Designing a minibinder against a DUF6792 domain

The target is a DUF6792 domain-containing protein from Priestia, and the sequence used may be just one domain of it.

Target sequence: MQNKSLLSDSLRNKLTQLEYKGLKGKEAKITKLFKEEMGEKPPKFEIYTSEEIGVGQASGFDGAAIHFYDKERKINQVYYIFRGTEPKKDFGDVVYDALGIGVGKQNTQIDDAQEMYDVVETNINRQVKGSSLKVERYGDGHSLGGNLISTLALLKKILLT

The binder is a miniprotein of 63 residues, and it starts as: MKKLKEAKKEAKKFFNQVKEISSSLPGVIKEVSLEKLEDGNYFVRVRFSDDDDEITFFFDSNQ

Backbone model:
Amino acid sequence: MQNKSLLSDSLRNKLTQLEYKGLKGKEAKITKLFKEEMGEKPPKFEIYTSEEIGVGQASGFDGAAIHFYDKERKINQVYYIFRGTEPKKDFGDVVYDALGIGVGKQNTQIDDAQEMYDVVETNINRQVKGSSLKVERYGDGHSLGGNLISTLALLKKILLT
Amino acid sequence: MKKLKEAKKEAKKFFNQVKEISSSLPGVIKEVSLEKLEDGNYFVRVRFSDDDDEITFFFDSNQ
């Protein structure tokens, strides 16, 4: 059984790196990267950013989601790409806290990632209302720049649904 | 390279941590794998049982 991601692993990695600079207004750059990596034009897509949603300003959480939706090509995939600003945290502690195994410390970046996920999912559901295509969900994080803490929070959120 | 070597070590550590946690979540996580991009950088892939939803964690250095 193959529900295969539209984006290659290499392209997913490059988009996490691009998100480090913010994805707001980057449709042309994403299109270019997609063409370079995949050899074809991307399907139609929408970009959601934490900046535009108003999430993460106080916590240092920053994130984006790219929703590829094209009924003709039978594509309905969302890629969550989350970033944080905690470069000095022990990586092991970050994993432990994000997965809920830690000593119960509250982490505001994790809370913001969950809020962004809920907002994006609500918007996607409105956009695809009446479609028979299931939404396929991908999350991508990068070890530097704190993307891992927010992406681990997404993992926790998906696990609870 | 020193940064790549450190990123590989972090990827393996993260993989083992997630794998241990995965064993306590029966029926939820289908797969946890340590994989390599063509450029030699590692990533950890986590797939879920129900919908094949997937999360990746990339371990390469931003220069």

All structures and binding outcomes here come from computation rather than experiment.

The site centers on a target strand running through Arg137, Gly139 and Gly141, with which the binder's third strand pairs. One flanking helix presents Asp9, Arg12 and Asn13, and another offers a largely hydrophobic surface around Leu154 and Ile158. The target's Phe91 meets the binder's helix. Each mutant is compared with the parent sequence, meaning the best design so far.

We begin with D53K. The binder's Asp53, in the loop before the third strand, lies against the target's Arg137 and hydrogen-bonds to its backbone. The mutant is predicted to match the parent sequence. Lys53 rests on the target's Ile158, while the binder's Asp52 gains a salt bridge to the target's Lys134, perhaps an even trade. The substitution is not kept.

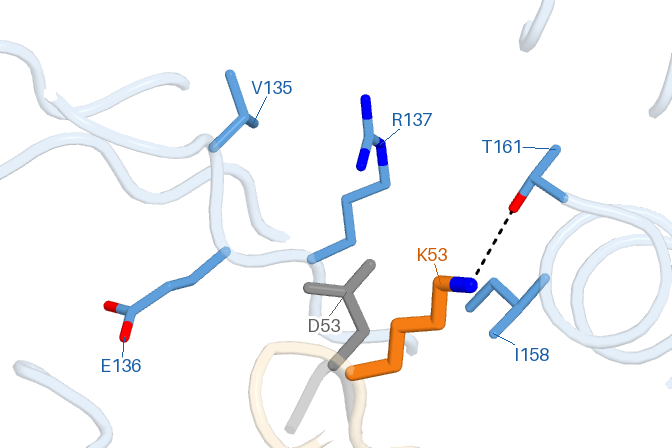
D53K near the target's Arg137 and Ile158, with the old side chain gray, the new one orange and target residues blue. Dashes in these pictures mark polar contacts in a single prediction; some don't hold up in repeat predictions, and the text doesn't count them.

F48Y adds a hydroxyl to the binder's Phe48, a second-strand residue touching the target's Leu155, Ile158 and Leu159. The predicted effect on binding is destabilizing. The binder shifts, and Tyr48 meets the target's Ala153, Leu154 and Lys157 and hydrogen-bonds to the Ser150 backbone. That bond may not repay the cost of burying a polar group, and Phe48 stays.

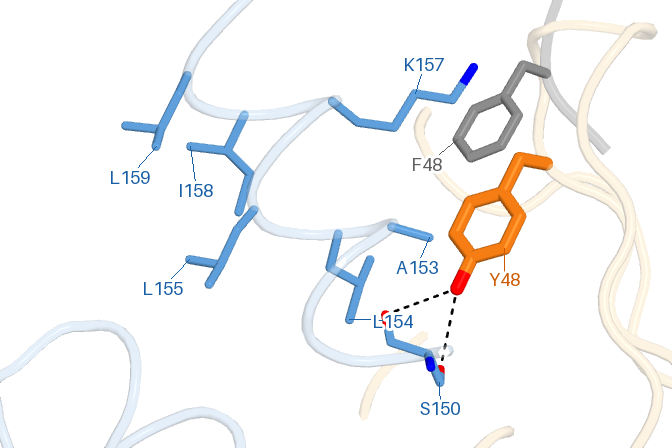
F48Y with the target's Ser150, Ala153, Leu154, Leu155 and Lys157.

R45Y replaces the binder's Arg45, which reaches from the second strand to form a salt bridge with the target's Asp9, close to Arg12. Set against the parent sequence, its modelled binding is far inferior. No reliable bound arrangement emerges, so we can only infer that the lost charge pair matters. Arg45 stays.

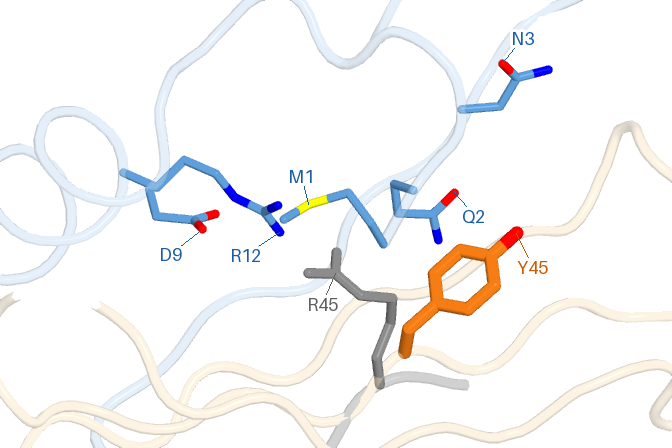
R45Y with the target's Asp9 and Arg12.

D51G/D53F removes two acids from the binder's loop. Asp51 pairs with the target's Lys134, and Asp53 contacts Arg137. Predicted affinity increases. Gly51 has no consistent partner, while Phe53 lies against the target's Arg137 and Tyr138. The binder also repositions, bringing Val18 and Ile21 of its helix onto the target's Phe91. Added hydrophobic burial is a plausible cause, though this mutant alone cannot divide the credit. It becomes the parent sequence.

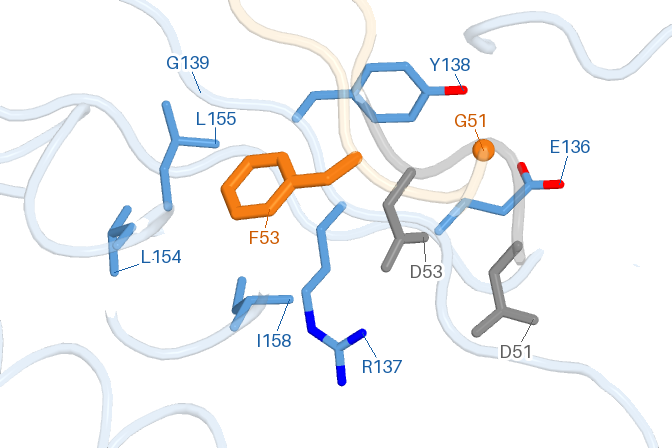
D51G/D53F near the target's Arg137, Tyr138 and Gly139.

F57I alters the third strand, where the binder's Phe57 now covers the target's Gly141, His142 and Ser143. The interface is expected to become stronger. Ile57 sits on the target's Gly141 and Gly146, and the binder's Asp52 gains contacts with Arg137 and Lys157. A smaller, beta-branched side chain favors strand geometry and may fit better over these glycines. F57I is carried forward.

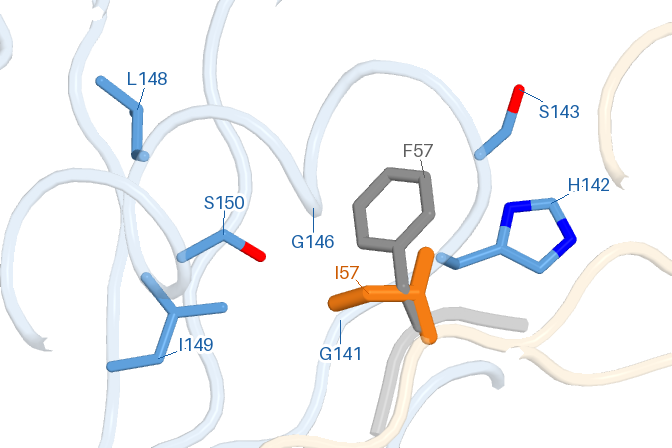
F57I with the target's Gly141, His142, Ser143 and Gly146.

R45F again changes the binder arginine that pairs with the target's Asp9. Put simply, the mutant is predicted to stick far less tightly. Phe45 finds no lasting contact. Both aromatic replacements give up the positive charge, which suggests that the salt bridge is important, and Arg45 is retained.

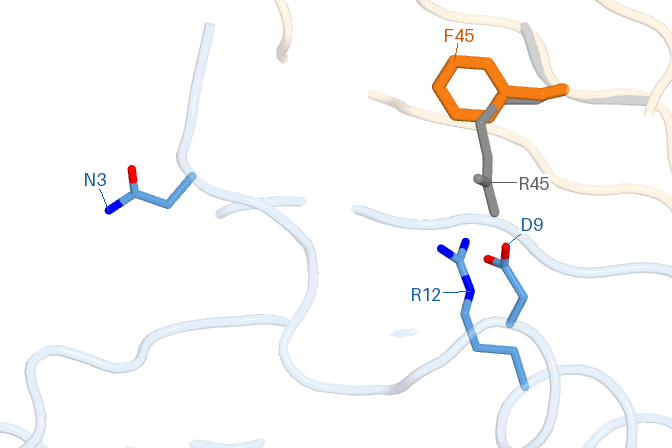
R45F with the target's Asn3, Asp9 and Arg12.

I55L swaps the binder's third-strand Ile55, which touches the target's Gly139, Ile149, Ser150 and Ala153, for its isomer. In predicted binding it equals the parent sequence. Leu55 touches the same residues, so the exact branching seems unimportant here. Ile55 remains.

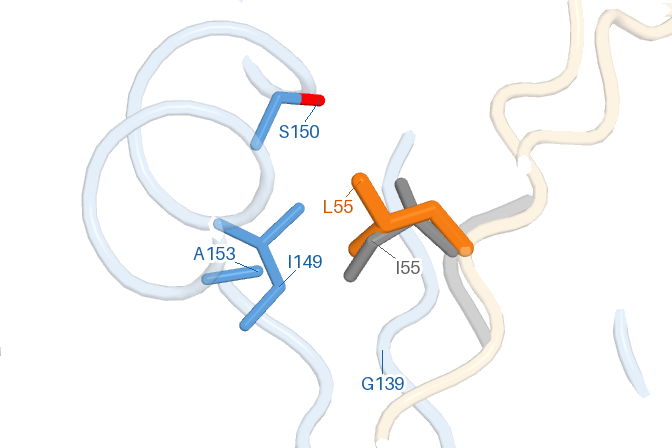
I55L with the target's Gly139, Ile149, Ser150 and Ala153.

F14Y/F48Y adds hydroxyls to two binder rings. Phe14, in the helix, touches the target's Phe91, and Phe48 now lies on Ala153, Leu154 and Lys157. The pair is computed to destabilize binding. Tyr14 keeps its contact and hydrogen-bonds to the target's Ser150, but Tyr48 loses Leu154. Since F48Y is also unfavorable alone, it may account for the result, leaving the effect of Tyr14 uncertain. Neither is kept.

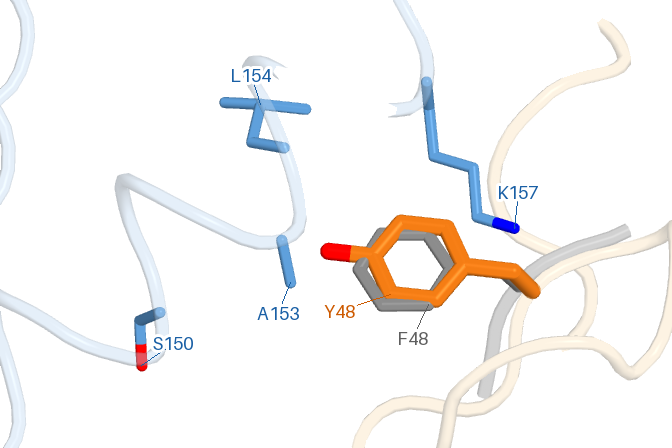
F48Y with the target's Ser150, Ala153, Leu154 and Lys157.

F53D restores the original acid while leaving Gly51 in place. In the parent sequence, the binder's Phe53 nestles among the target's Tyr80, Tyr117, Arg137, Tyr138, Gly139, Ile149 and Ala153. The mutant's predicted binding is far inferior. Asp53 gains a salt bridge to the target's Lys157 and still touches Arg137, but leaves the rest of the pocket. This isolates position 53 and suggests that filling the pocket is worth much more than the charge pair. Phe53 stays.

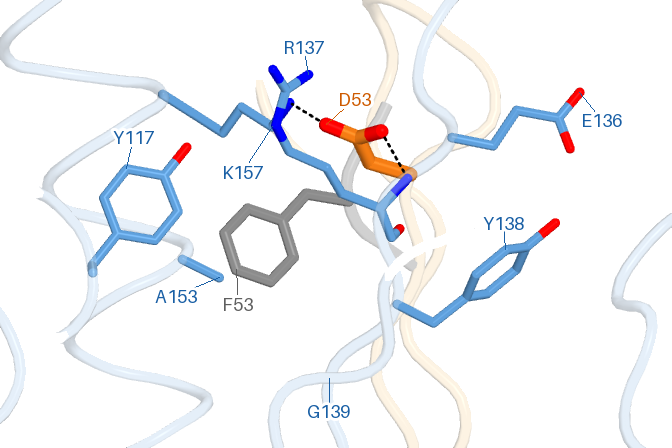
F53D with the target's Tyr117, Arg137, Tyr138, Ala153 and Lys157.

F53L offers the same pocket an aliphatic side chain in place of the binder's ring. Computed affinity is maintained. Leu53 touches the target's Arg137 and Ala153 and preserves the backbone bond to Arg137. Its reach is shorter, so hydrophobic character appears to matter more than aromaticity. The parent sequence is unchanged.

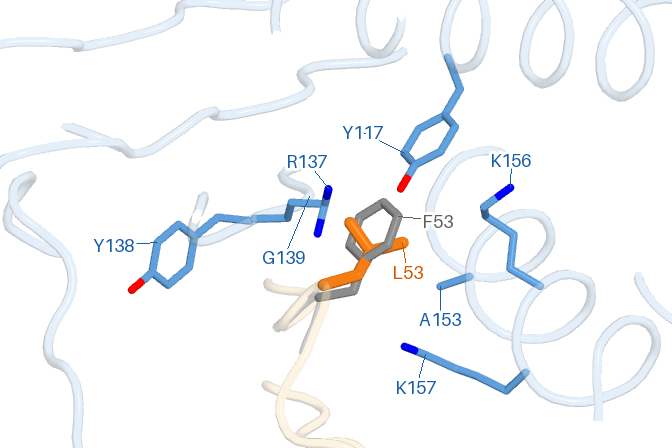
F53L with the target's Tyr117, Arg137 and Ala153.

L25I changes the binder's Leu25, a loop residue resting on the target's Ile158. The modelled interface becomes neither stronger nor weaker. Ile25 makes the same contact, as we might expect from such similar chemistry, and is not adopted.

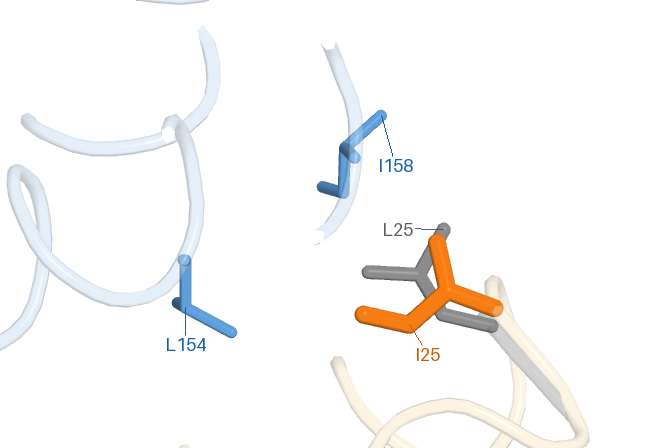
L25I with the target's Leu154 and Ile158.

T56D puts an acid in the third strand, where the binder's Thr56 hydrogen-bonds to the target's Arg12 and pairs through its backbone with Gly139 and Gly141. The mutant is predicted to stick just as before. Asp56 keeps the pairing and forms a salt bridge with Arg12, but also sits near the target's Asp9 and Asp140. Attraction and repulsion probably cancel, and Thr56 remains.

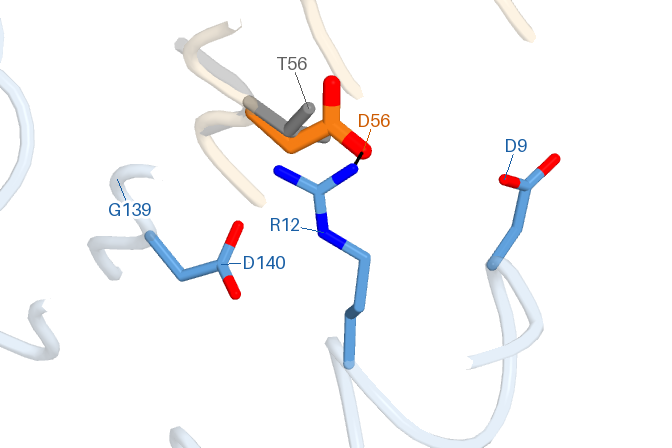
T56D with the target's Asp9, Arg12, Gly139 and Asp140.

D52K reverses the charge of the binder's loop residue Asp52, which has a salt bridge to the target's Arg137 and a backbone hydrogen bond to Lys157. The mutant is predicted to underperform the parent sequence. Lys52 only grazes Arg137, and the binder's Phe53 loses its backbone bond to that residue. A positive charge probably sits poorly between two basic target residues, so Asp52 stays.

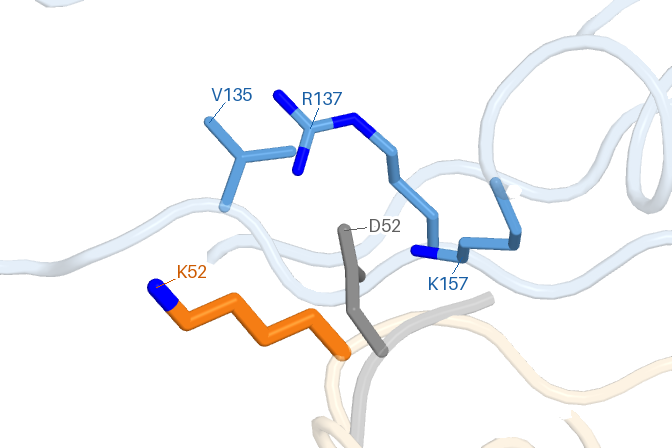
D52K with the target's Arg137 and Lys157.

V46I slightly enlarges the binder's Val46, a second-strand residue with no regular target contact. The predicted effect on binding is stabilizing. Ile46 merely brushes the target's Ser150, which hardly explains the gain. Elsewhere the binder's Phe14 reaches the target's Gly146 and its Ile21 reaches Gly92, so the extra bulk may act indirectly by adjusting how the helix sits. This mutant becomes the parent sequence.

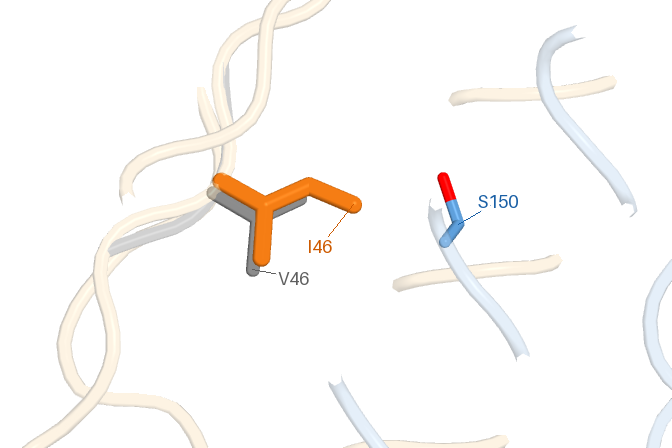
V46I with the target's Ser150.

E35K/I55W changes two binder strands. Glu35, in the first, lies near the like-charged Asp9 of the target, and Ile55 touches Gly139 and Ala153. Modelled binding is far inferior to that of the parent sequence. Lys35 finds no stable partner, while Trp55 extends to the target's Thr151, Leu154 and Ile158, and the binder is displaced. The large ring may be too bulky for a place that accepts leucine, but the two substitutions are not separated. Both are dropped.

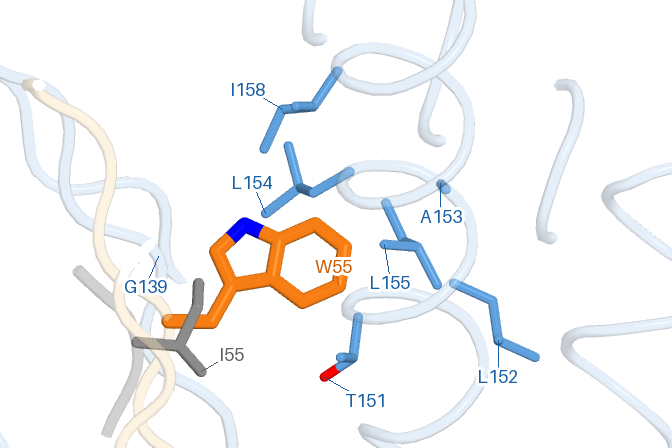
I55W with the target's Gly139, Thr151, Leu154 and Ile158.

I57V trims the binder's Ile57, which sits on the target's Gly141 and Gly146. Predicted affinity holds steady. Val57 keeps only the Gly146 contact, consistent with a compact, beta-branched residue being enough here. Ile57 remains.

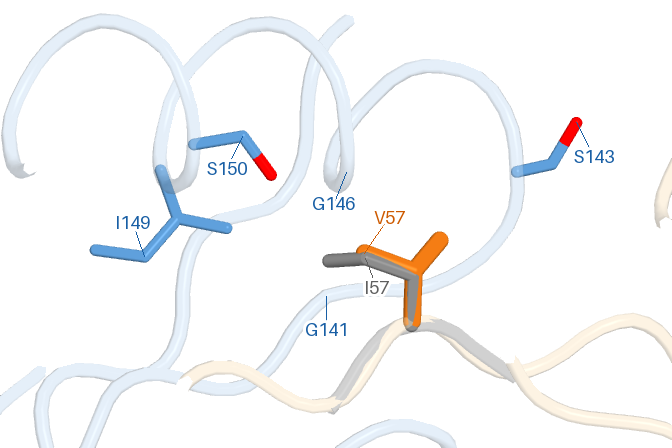
I57V with the target's Gly141 and Gly146.

L25F places a ring where the binder's Leu25 touches the target's Ile158. The interface is expected to be about as strong as before. Phe25 adds contacts with the target's Tyr96 and Leu99, yet these bring no clear benefit. The position seems tolerant of different hydrophobic side chains, and Leu25 stays.

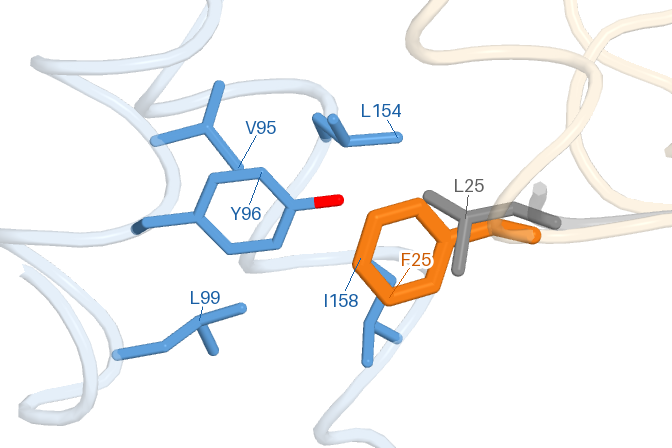
L25F with the target's Tyr96, Leu99 and Ile158.

F14D/E54W changes the binder's helix and third strand. Phe14 touches the target's Phe91, Gly146 and Asn147, while Glu54 forms a salt bridge with Arg12, lies on Tyr138 and pairs with the target strand. The mutant is predicted to stick less tightly. Asp14 makes only glancing contact. Trp54 keeps the strand pairing and reaches the target's Gln2 and Asn3, but gives up the salt bridge. Either the lost hydrophobic contact or the lost charge pair could be responsible, and neither substitution is kept.

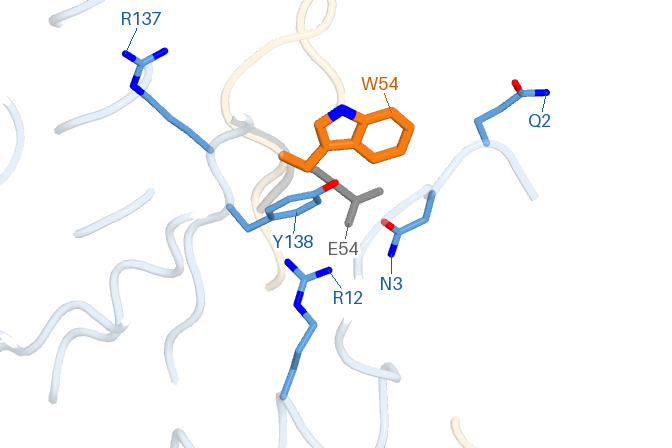
E54W with the target's Gln2, Asn3, Arg12 and Tyr138.

The best design overall carries V46I/D51G/D53F/F57I. It is predicted to bind far better than the starting design, and its interface is modelled with confidence.

Final sequence: MKKLKEAKKEAKKFFNQVKEISSSLPGVIKEVSLEKLEDGNYFVRIRFSDGDFEITIFFDSNQ

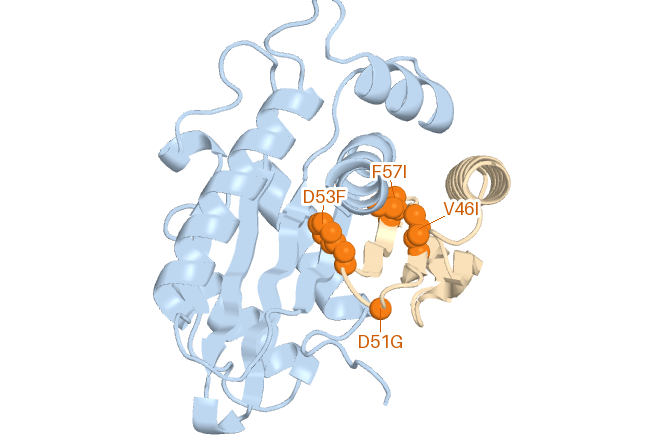
The final complex, with the target pale blue, the binder pale orange and side chains that differ from the start as orange spheres.

What does this target want from a binder? The predicted interface rests on backbone pairing between binder residues 53 to 58 and the target strand from Arg137 onward. Along this stretch, the predictions favor phenylalanine or leucine at 53, isoleucine or leucine at 55, and a compact isoleucine or valine at 57. Behind it they favor isoleucine at 46 and phenylalanine at 48, while position 25 accepts several hydrophobic residues. The binder's Phe14, Val18 and Ile21 cover the target's Phe91, although none is tested alone.

The favored charges are the binder's Arg45 opposite the target's Asp9 and its Asp52 opposite Arg137. The binder's Glu54 pairs with the target's Arg12, but its value is less certain. The predictions argue against aromatic residues at 45, tyrosine at 48, lysine at 52 and a charged residue at 53. Tryptophan at 54 or 55, aspartate at 14 and lysine at 35 deserve caution too, though each appears only in a double mutant.